Nanobody swaps against a KEOPS Pcc1-like subunit

The nanobody covered a strand and a neighbouring helix of its target, the Pcc1-like subunit of the KEOPS complex from Methanobacteriales. This surface was largely hydrophobic, with acidic residues at its rim. All structures and outcomes here were computed rather than measured, so any effect on binding is a prediction.

Target sequence: MIQNTPLKSVESEIEIVFDSNLQAQVVFTSVNPEIISSPSQRSSMEMLVKGKSIFLKIKSKDSASFRASLNSSIKWIMLSLDVLDLQKEDY

Starting nanobody: QVQLQESGGGLVQAGGSLRLSCTASGRTSIISQMGWFRQAPGKDREFVAAITRSDGTTDNAGSVKGRFTISRDNAKNTVYLQMNSLKPEDTAVYYCAASRVAVRGIELAYAYWGQGTQVTVSS

Folding the sequences together gives this model.
């Protein structure tokens, strides 16, 4: 008999390495409020900044929810980097 | 902001070798990682290999480990993919991609993409 139990929970920690401690810190500050205010019954997310890295931990009920949370988190991080570029005078 | 140009694709017999090149231009100082993805007909695009700009740390997909080697020439803003022991299964369009952050195999982190170069491995 094929088991019809839902997939086990998906849990992963992703390390994202930035150019500097400052860059990582600014991105964390910008994005973390969105991460911690978005828990759902399908997934939850946490972020930790450490040195030049942000560690993103995602816990979700299935692969689809995991992928959605990962994608949205990455998009917010990349957007934050774009906003930082607009505040710089360098090209 | 960043433009990527691939070269080196072509037709090769199984067991042969090819070397792909990708040169970045524009605002290259923002690039932390460069790499290669590939897409075979009818399949999703998949990660192949990546190299960090700062220290040269490499990451390879399991399916190409031991056969493909990624390397860099930072002075030329160029990365290379040396592909050895090629198999028909390696046939795909190979895309160069660049990311502002170093992260393992997450396609969405790569904001800049080349147009792709065809690699065809015949038996």
């Amino acid at each position: 008999m094929i088991q019809n139990t839902p997939l086990k929970s998906v849990e992963s920690e992703i390390e994202i390495v930035f150019d500097s401690n400052l860059q990582a810190q600014v991105v964390f500050t910008s994005v973390n409020p969105e991460i911690i205010s978005s828990p759902s019954q399908r997934s939850s997310m946490e972020m930790l900044v450490k040195g030049k890295s942000i560690f993103l931990k995602i816990k979700s009920k299935d692969s689809a929810s995991f992928r959605a949370s990962l994608n949205s988190s990455i998009k917010w991080i990349m957007l934050s980097l774009d906003v930082l570029d607009l505040q710089k005078e360098d090209y | 902001q960043v433009q990527l140009q691939e070269s080196g694709g072509g037709l090769v017999q199984a067991g042969g070798s090819l070397r792909l090149s990708c040169t970045a231009s524009g605002r290259t100082s923002i690039i932390s990682q460069m790499g290669w993805f590939r897409q075979a007909p009818g399949k999703d695009r998949e990660f192949v290999a990546a190299i960090t700009r700062s220290d040269g740390t490499t990451d390879n997909a399991g399916s190409v480990k031991g056969r493909f080697t990624i390397s860099r020439d930072n002075a030329k803003n160029t990365v290379y993919l040396q592909m050895n022991s090629l198999k028909p299964e390696d046939t795909a369009v190979y895309y160069c991609a660049a990311s502002r952050v170093a992260v393992r195999g997450i396609e969405l982190a790569y904001a800049y993409w080349g147009q792709g170069t065809q690699v065809t491995v015949s038996s």

Numbering is sequential along each chain and follows no antibody scheme. The target's strand ran from I14 to V17 and led into loop residues F18 and D19, while its helix presented L70, N71, I74, K75, I77, M78, L81, D82 and D85. The binder met them with R27 and S32 from its CDR1 loop and R100, V101, A102, I106 and L108 from CDR3. Every swap was made in the binder, starting from the best design so far, called the incumbent.

Design 1. A111E replaced a CDR3 alanine that had no steady contact with the target. The design ranked level with the starting nanobody, which remained the incumbent. The glutamate packed against target M78 but lay near target D82, so charge repulsion may have cancelled any benefit.

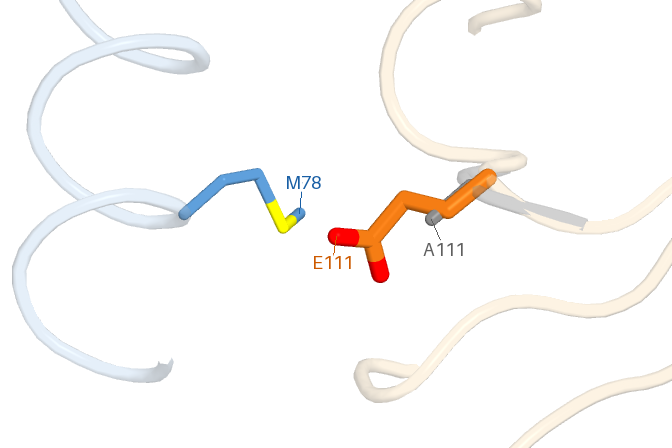
A111E beside target M78, with the old side chain in gray, the new one in orange and the target in blue. Dashes in these pictures mark polar contacts in a single prediction; a bond that most other predictions lack is treated as absent in the text.

Design 2. I106H changed a CDR3 isoleucine that rested against target I14 and L70. It ranked worse. The histidine could not be placed reliably, but a polar ring was plausibly a poor substitute at this hydrophobic spot between strand and helix.

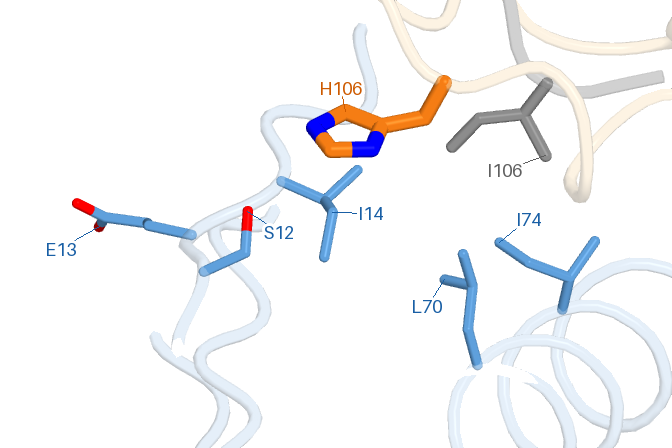
I106H with target I14, L70 and I74.

Design 3. R27N removed the CDR1 arginine that formed a salt bridge with target D85. The ranking hardly moved, and the swap was not kept. The asparagine found no lasting partner, which suggested that this salt bridge contributed little.

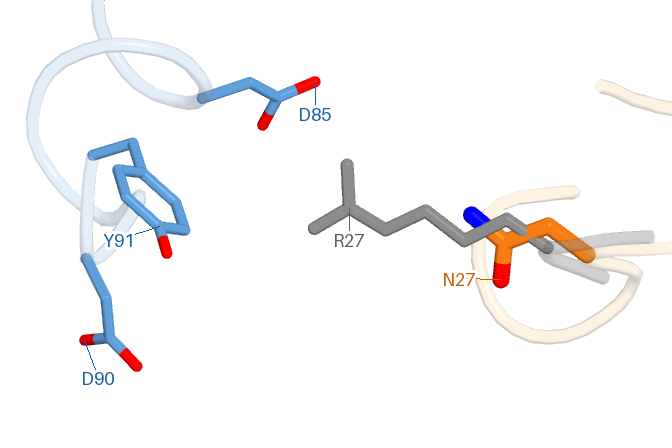
R27N with target D85, D90 and Y91.

Design 4. R100L/V101M/L108D altered CDR3. The arginine had packed against target L81, hydrogen-bonded to its backbone and paired with D82 and D85. The valine had touched target I16, F18 and M78, and the leucine N71 and I74. The result ranked far worse, and its position on the target was uncertain. Lost salt bridges or a charge beside target I74 could have been responsible.

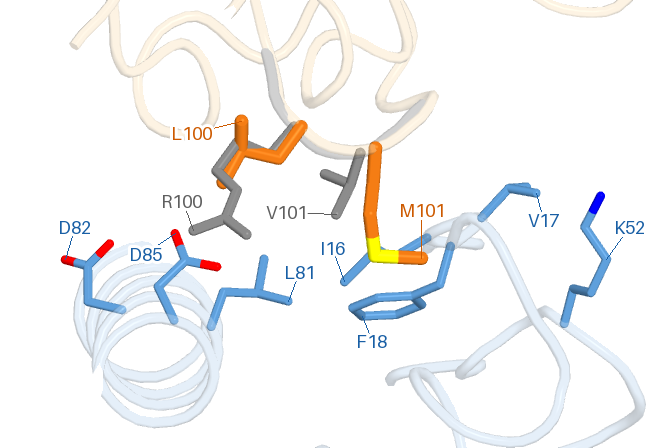
R100L/V101M laid onto the incumbent's pose, with target I16, F18, L81, D82 and D85.

Design 5. R104S/I106G replaced a CDR3 arginine without a steady partner and the isoleucine lying against target I14 and L70. This pair ranked far worse than the incumbent. No dependable contacts emerged. Glycine would have removed the hydrophobic packing and loosened the loop, a reading consistent with design 2, although R104S may have contributed.

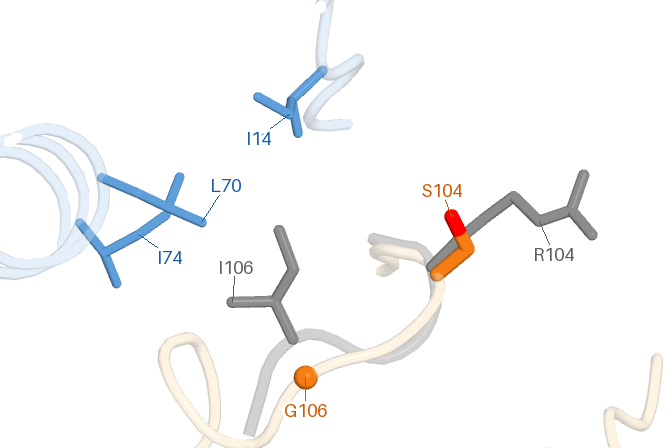
R104S/I106G with target I14, L70 and I74.

Design 6. V101L/L108R/A109S changed the valine on target I16, F18 and M78, the leucine on N71 and I74, and a CDR3 alanine that grazed I74 and M78. It ranked far worse. The model did not settle on an arrangement, though the new arginine might have sat poorly near the target's nonpolar I74 and positive K75.

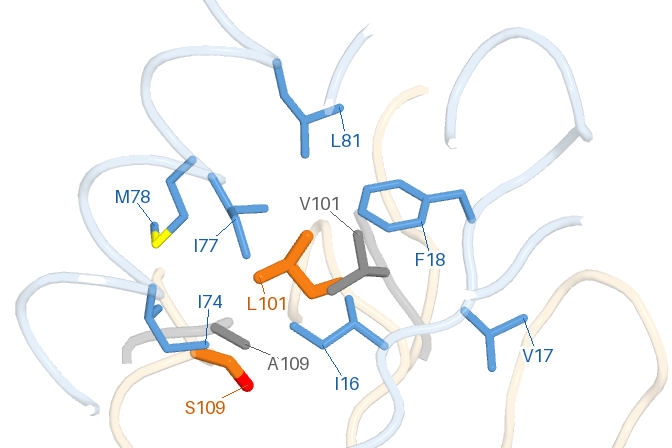
V101L/A109S with target I16, F18, I74 and M78.

Design 7. R27G/R100G/L108F took away both arginines facing the target's acidic patch at D82 and D85, and enlarged the leucine beside target N71 and I74. A far worse ranking followed, with no trustworthy geometry. Since R27 had proved dispensable in design 3, the CDR3 swaps were the likelier causes.

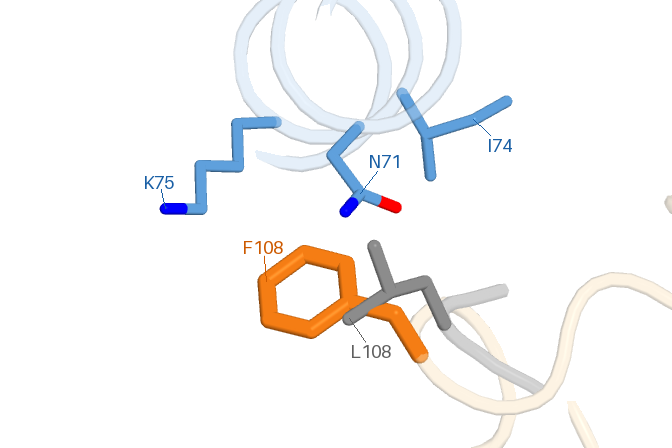
L108F with target N71, I74 and K75.

Design 8. R100L/V101G exchanged the arginine paired with target D82 and D85 and the valine against I16, F18 and M78. The design ranked far worse and could not be positioned with confidence. Leucine cannot form salt bridges and glycine has no side chain to bury, so adjacent anchors may have been lost together.

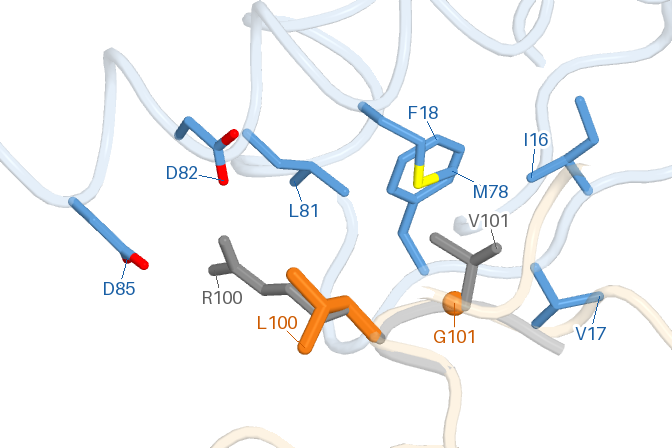
R100L/V101G overlaid on the incumbent's pose, with target I16, F18, M78, D82 and D85.

Design 9. R27Y/R100N/A109Y replaced the arginines at the target's acidic patch and the alanine that brushed target I74 and M78. The combination ranked far worse. Its contacts were unresolved, leaving both the lost charge and crowding by the bulky Y109 as possible explanations.

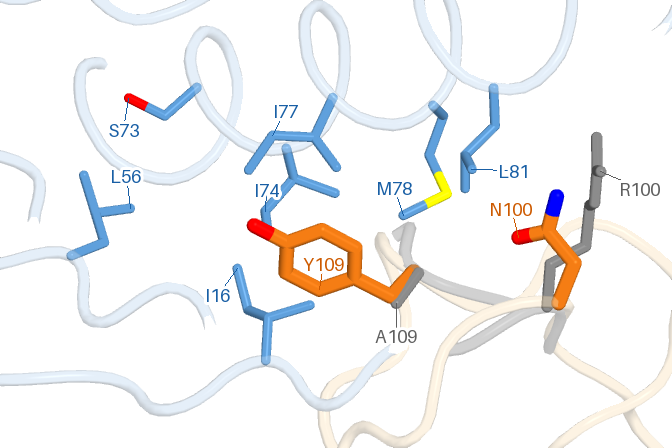
R100N/A109Y laid onto the incumbent's pose, with target I74, I77, M78 and L81.

Design 10. S32G/A102L/V103R changed residues along the target's strand and loop. The serine had hydrogen-bonded to D19, the alanine had shared a backbone hydrogen bond with V17, and the valine had lightly touched I14, E15 and I16. This design ranked far worse, and its placement was doubtful. A long, charged arginine may have disturbed the backbone pairing next to it, but no swap was isolated.

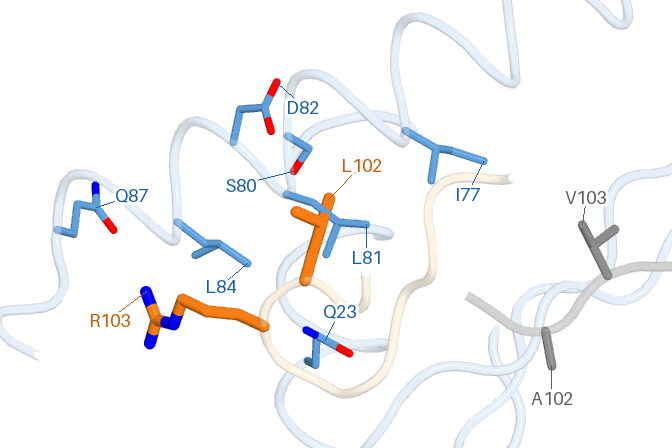
A102L/V103R superimposed on the incumbent's pose, with target I77, S80, L81 and L84.

Design 11. S32Q/R100K/V101L made chemically mild changes to the serine at target D19, the arginine at L81, D82 and D85, and the valine at I16, F18 and M78. It ranked far worse. There were no reliable contacts to explain why. Keeping each residue's general character was not enough, perhaps because reach and shape also mattered.

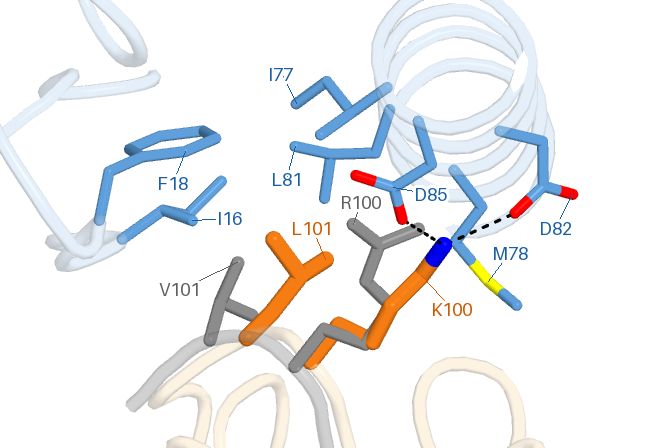
R100K/V101L with target I16, F18, M78, D82 and D85.

Design 12. A102M lengthened the CDR3 alanine whose backbone was hydrogen-bonded to that of target V17. The design ranked better and became the incumbent. Methionine preserved the bond and laid its side chain against V17, and this added hydrophobic contact probably accounted for the gain.

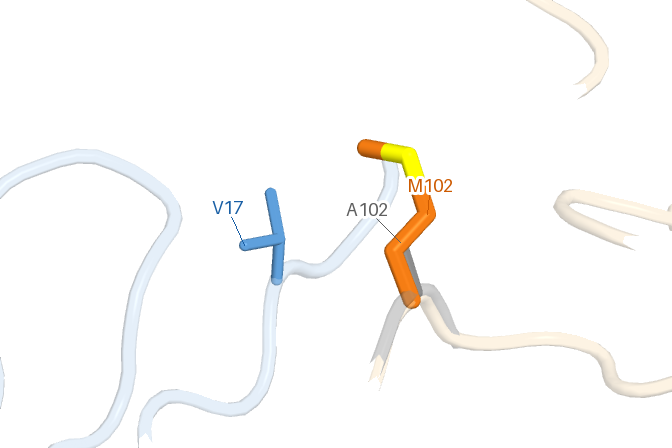
A102M with target V17.

Design 13. R27G/R100I/V101I, made with M102 in place, removed both arginines from the target's acidic patch and slightly enlarged the valine on target I16, F18 and M78. Against the new incumbent it ranked far worse. The model gave no firm placement. As in earlier combinations, losing the R100 salt bridges was a plausible but unproven cause.

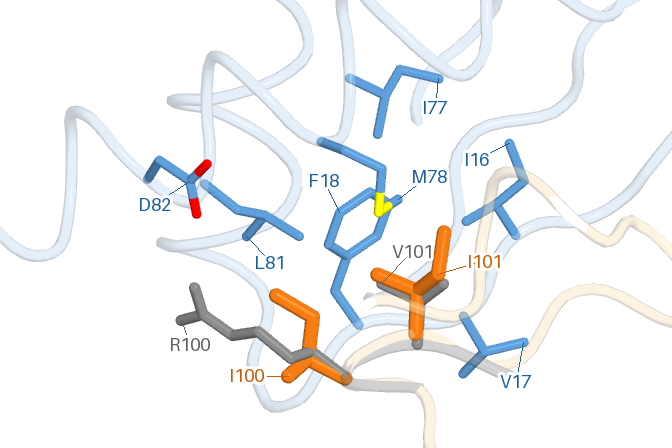
R100I/V101I laid onto the incumbent's pose, with target I16, F18, L81 and D82.

Design 14. S32N/V101F changed the serine bonded to target D19 and the valine touching I16, F18 and M78. It ranked better, and both swaps were carried forward. The asparagine kept the bond to D19, while the phenylalanine retained the valine's partners and also reached target I74, I77 and L81. Binder I106 lost a contact with target I74. Fuller packing of the groove between strand and helix was the likeliest benefit, although the swaps were not tested separately.

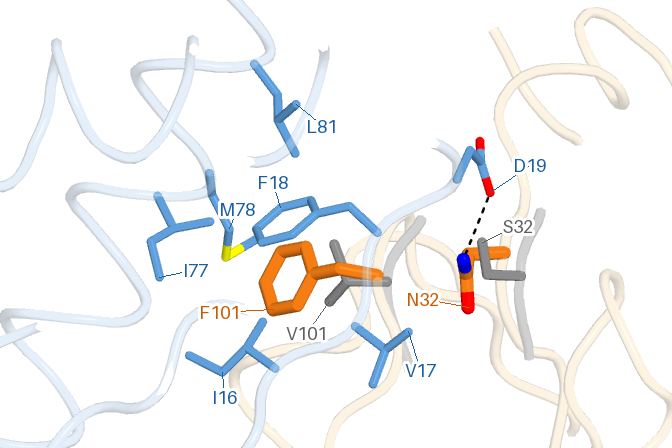
S32N/V101F with target I16, F18, D19, I77, M78 and L81.

Design 15. N32L/S99G/M102A replaced the asparagine bonded to target D19, a CDR3 serine with no steady contact, and the methionine on target V17. The design ranked better and took over as incumbent. L32 gave up the hydrogen bond and lay against target V17, F18 and D19. G99 made no steady contact, and A102 kept the backbone bond without the methionine's packing. Leucine may have taken over the covering of V17, but the share of each swap was unknown.

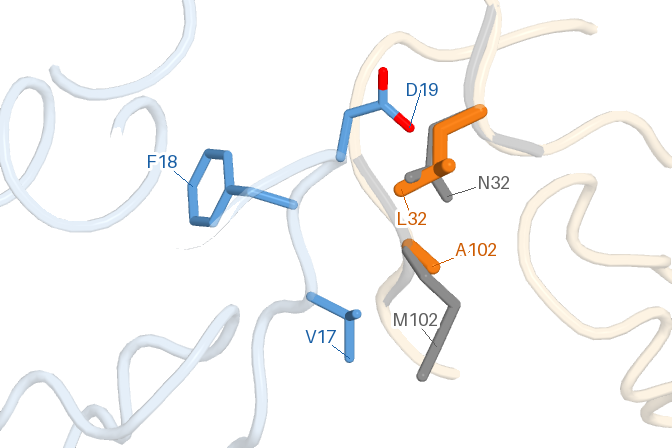
N32L/M102A with target V17, F18 and D19.

Design 16. R27N/R100P/L108P changed the arginines at the target's acidic patch and the leucine that now touched target N71, I74 and K75. The ranking was far worse, and the interface was poorly defined. Besides removing those side chains, the prolines may have bent CDR3 out of shape by restricting its backbone.

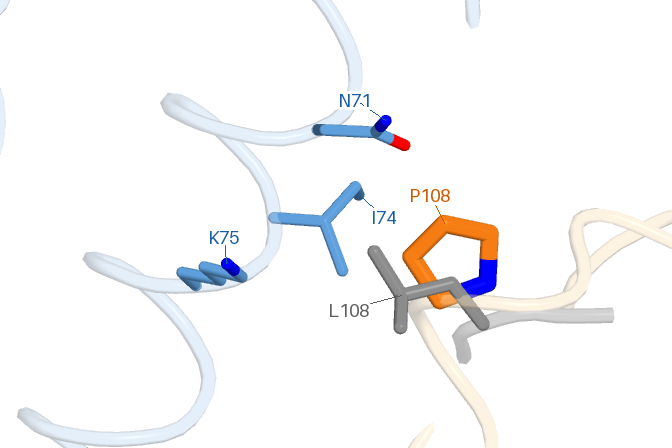
L108P with target N71, I74 and K75.

Design 17. F101S replaced the ring seated among target I16, F18, I74, I77, M78 and L81. On its own, this swap ranked far worse. The serine had no dependable position, and so small and polar a residue would probably have left the hydrophobic groove unfilled. This was direct evidence that position 101 mattered to the prediction.

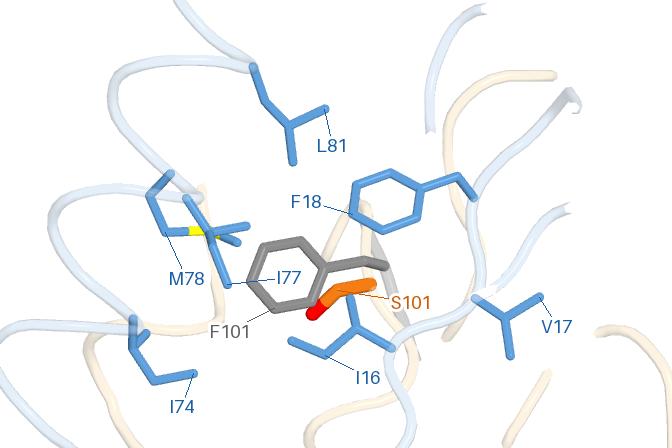
F101S with target I16, F18, I74, I77, M78 and L81.

Design 18. R100I/F101V/L108M exchanged the arginine on target L81, D82 and D85, the phenylalanine in the groove, and the leucine on N71, I74 and K75. It ranked far worse. I100 touched target M78 and L81 but made no salt bridges, V101 reached only I16 and F18, and M108 kept I74 and K75 while losing N71. Binder A102 gained packing against target V17, which apparently could not offset the lost charge pairing and emptier groove.

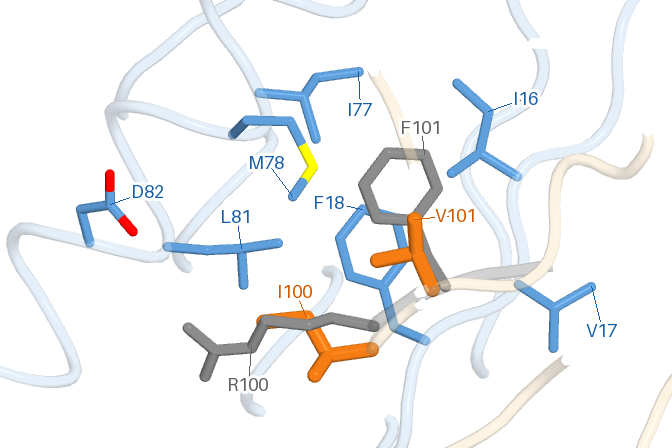
R100I/F101V with target I16, F18, M78, L81 and D82.

Design 19. I106Y/A111N enlarged the isoleucine on target L70 and the alanine that skimmed target M78. This pair ranked far worse. Y106 packed against target I14, F66 and L70, and N111 against M78, while binder R104 gained packing, a salt bridge and a backbone hydrogen bond with target E15. However, binder V103 lost target I16, and binder L108 lost N71 and I74. The larger residues may have shifted the loop, trading established packing for less useful contacts.

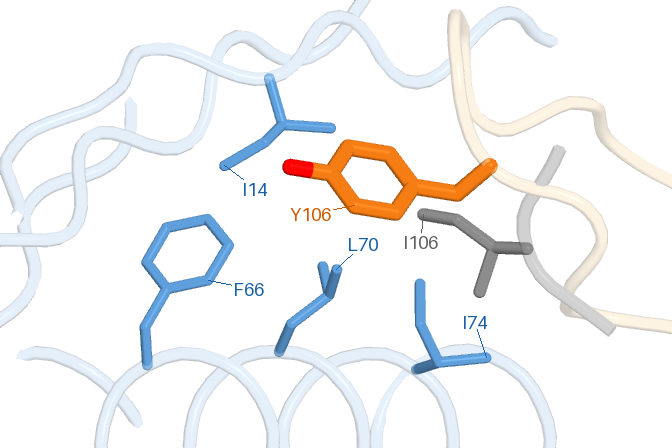
I106Y with target I14, F66, L70 and I74.

Design 15 was the best overall. It ranked far better than the start, and its interface was predicted with confidence. Its net changes were S32L/S99G/V101F, since position 102 had returned to alanine.

Final nanobody: QVQLQESGGGLVQAGGSLRLSCTASGRTSIILQMGWFRQAPGKDREFVAAITRSDGTTDNAGSVKGRFTISRDNAKNTVYLQMNSLKPEDTAVYYCAAGRFAVRGIELAYAYWGQGTQVTVSS

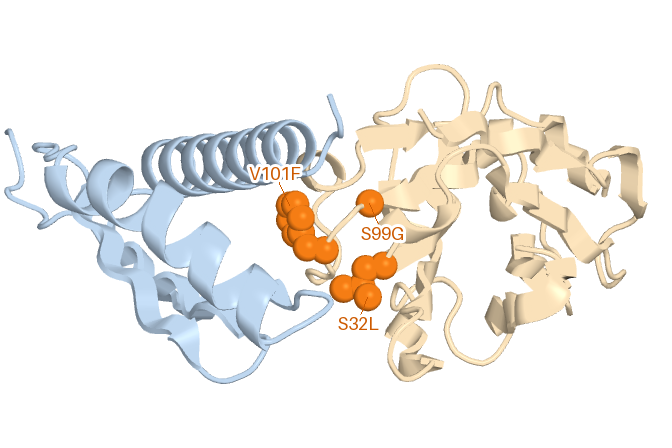
The final complex, with the target in pale blue, the binder in pale orange and the side chains that differ from the start as orange spheres.

Against this target, the predictions favored a binder that filled the groove between strand and helix with a large hydrophobic side chain, best represented by phenylalanine at 101. Aliphatic residues flanked it: binder V103 on target I16, I106 on L70, and L108 on N71, I74 and K75. Along the strand, the favored designs kept a backbone hydrogen bond from position 102 to target V17 and covered that valine with a nonpolar side chain, either M102 or, in the best design, L32. They also kept arginine at 100 opposite target D82 and D85. Every design lacking it ranked far worse, though all carried other swaps too, whereas the salt bridge from binder R27 appeared optional.

The predictions argued against a small polar residue at 101 and histidine at 106. With less certainty, because the swaps came in groups, they also disfavored glycine or tyrosine at 106, replacement of R100 or L108, and prolines at those CDR3 contacts. An acid at 111 near target D82 brought no gain, and new contacts did not help when existing hydrophobic packing was lost along the way.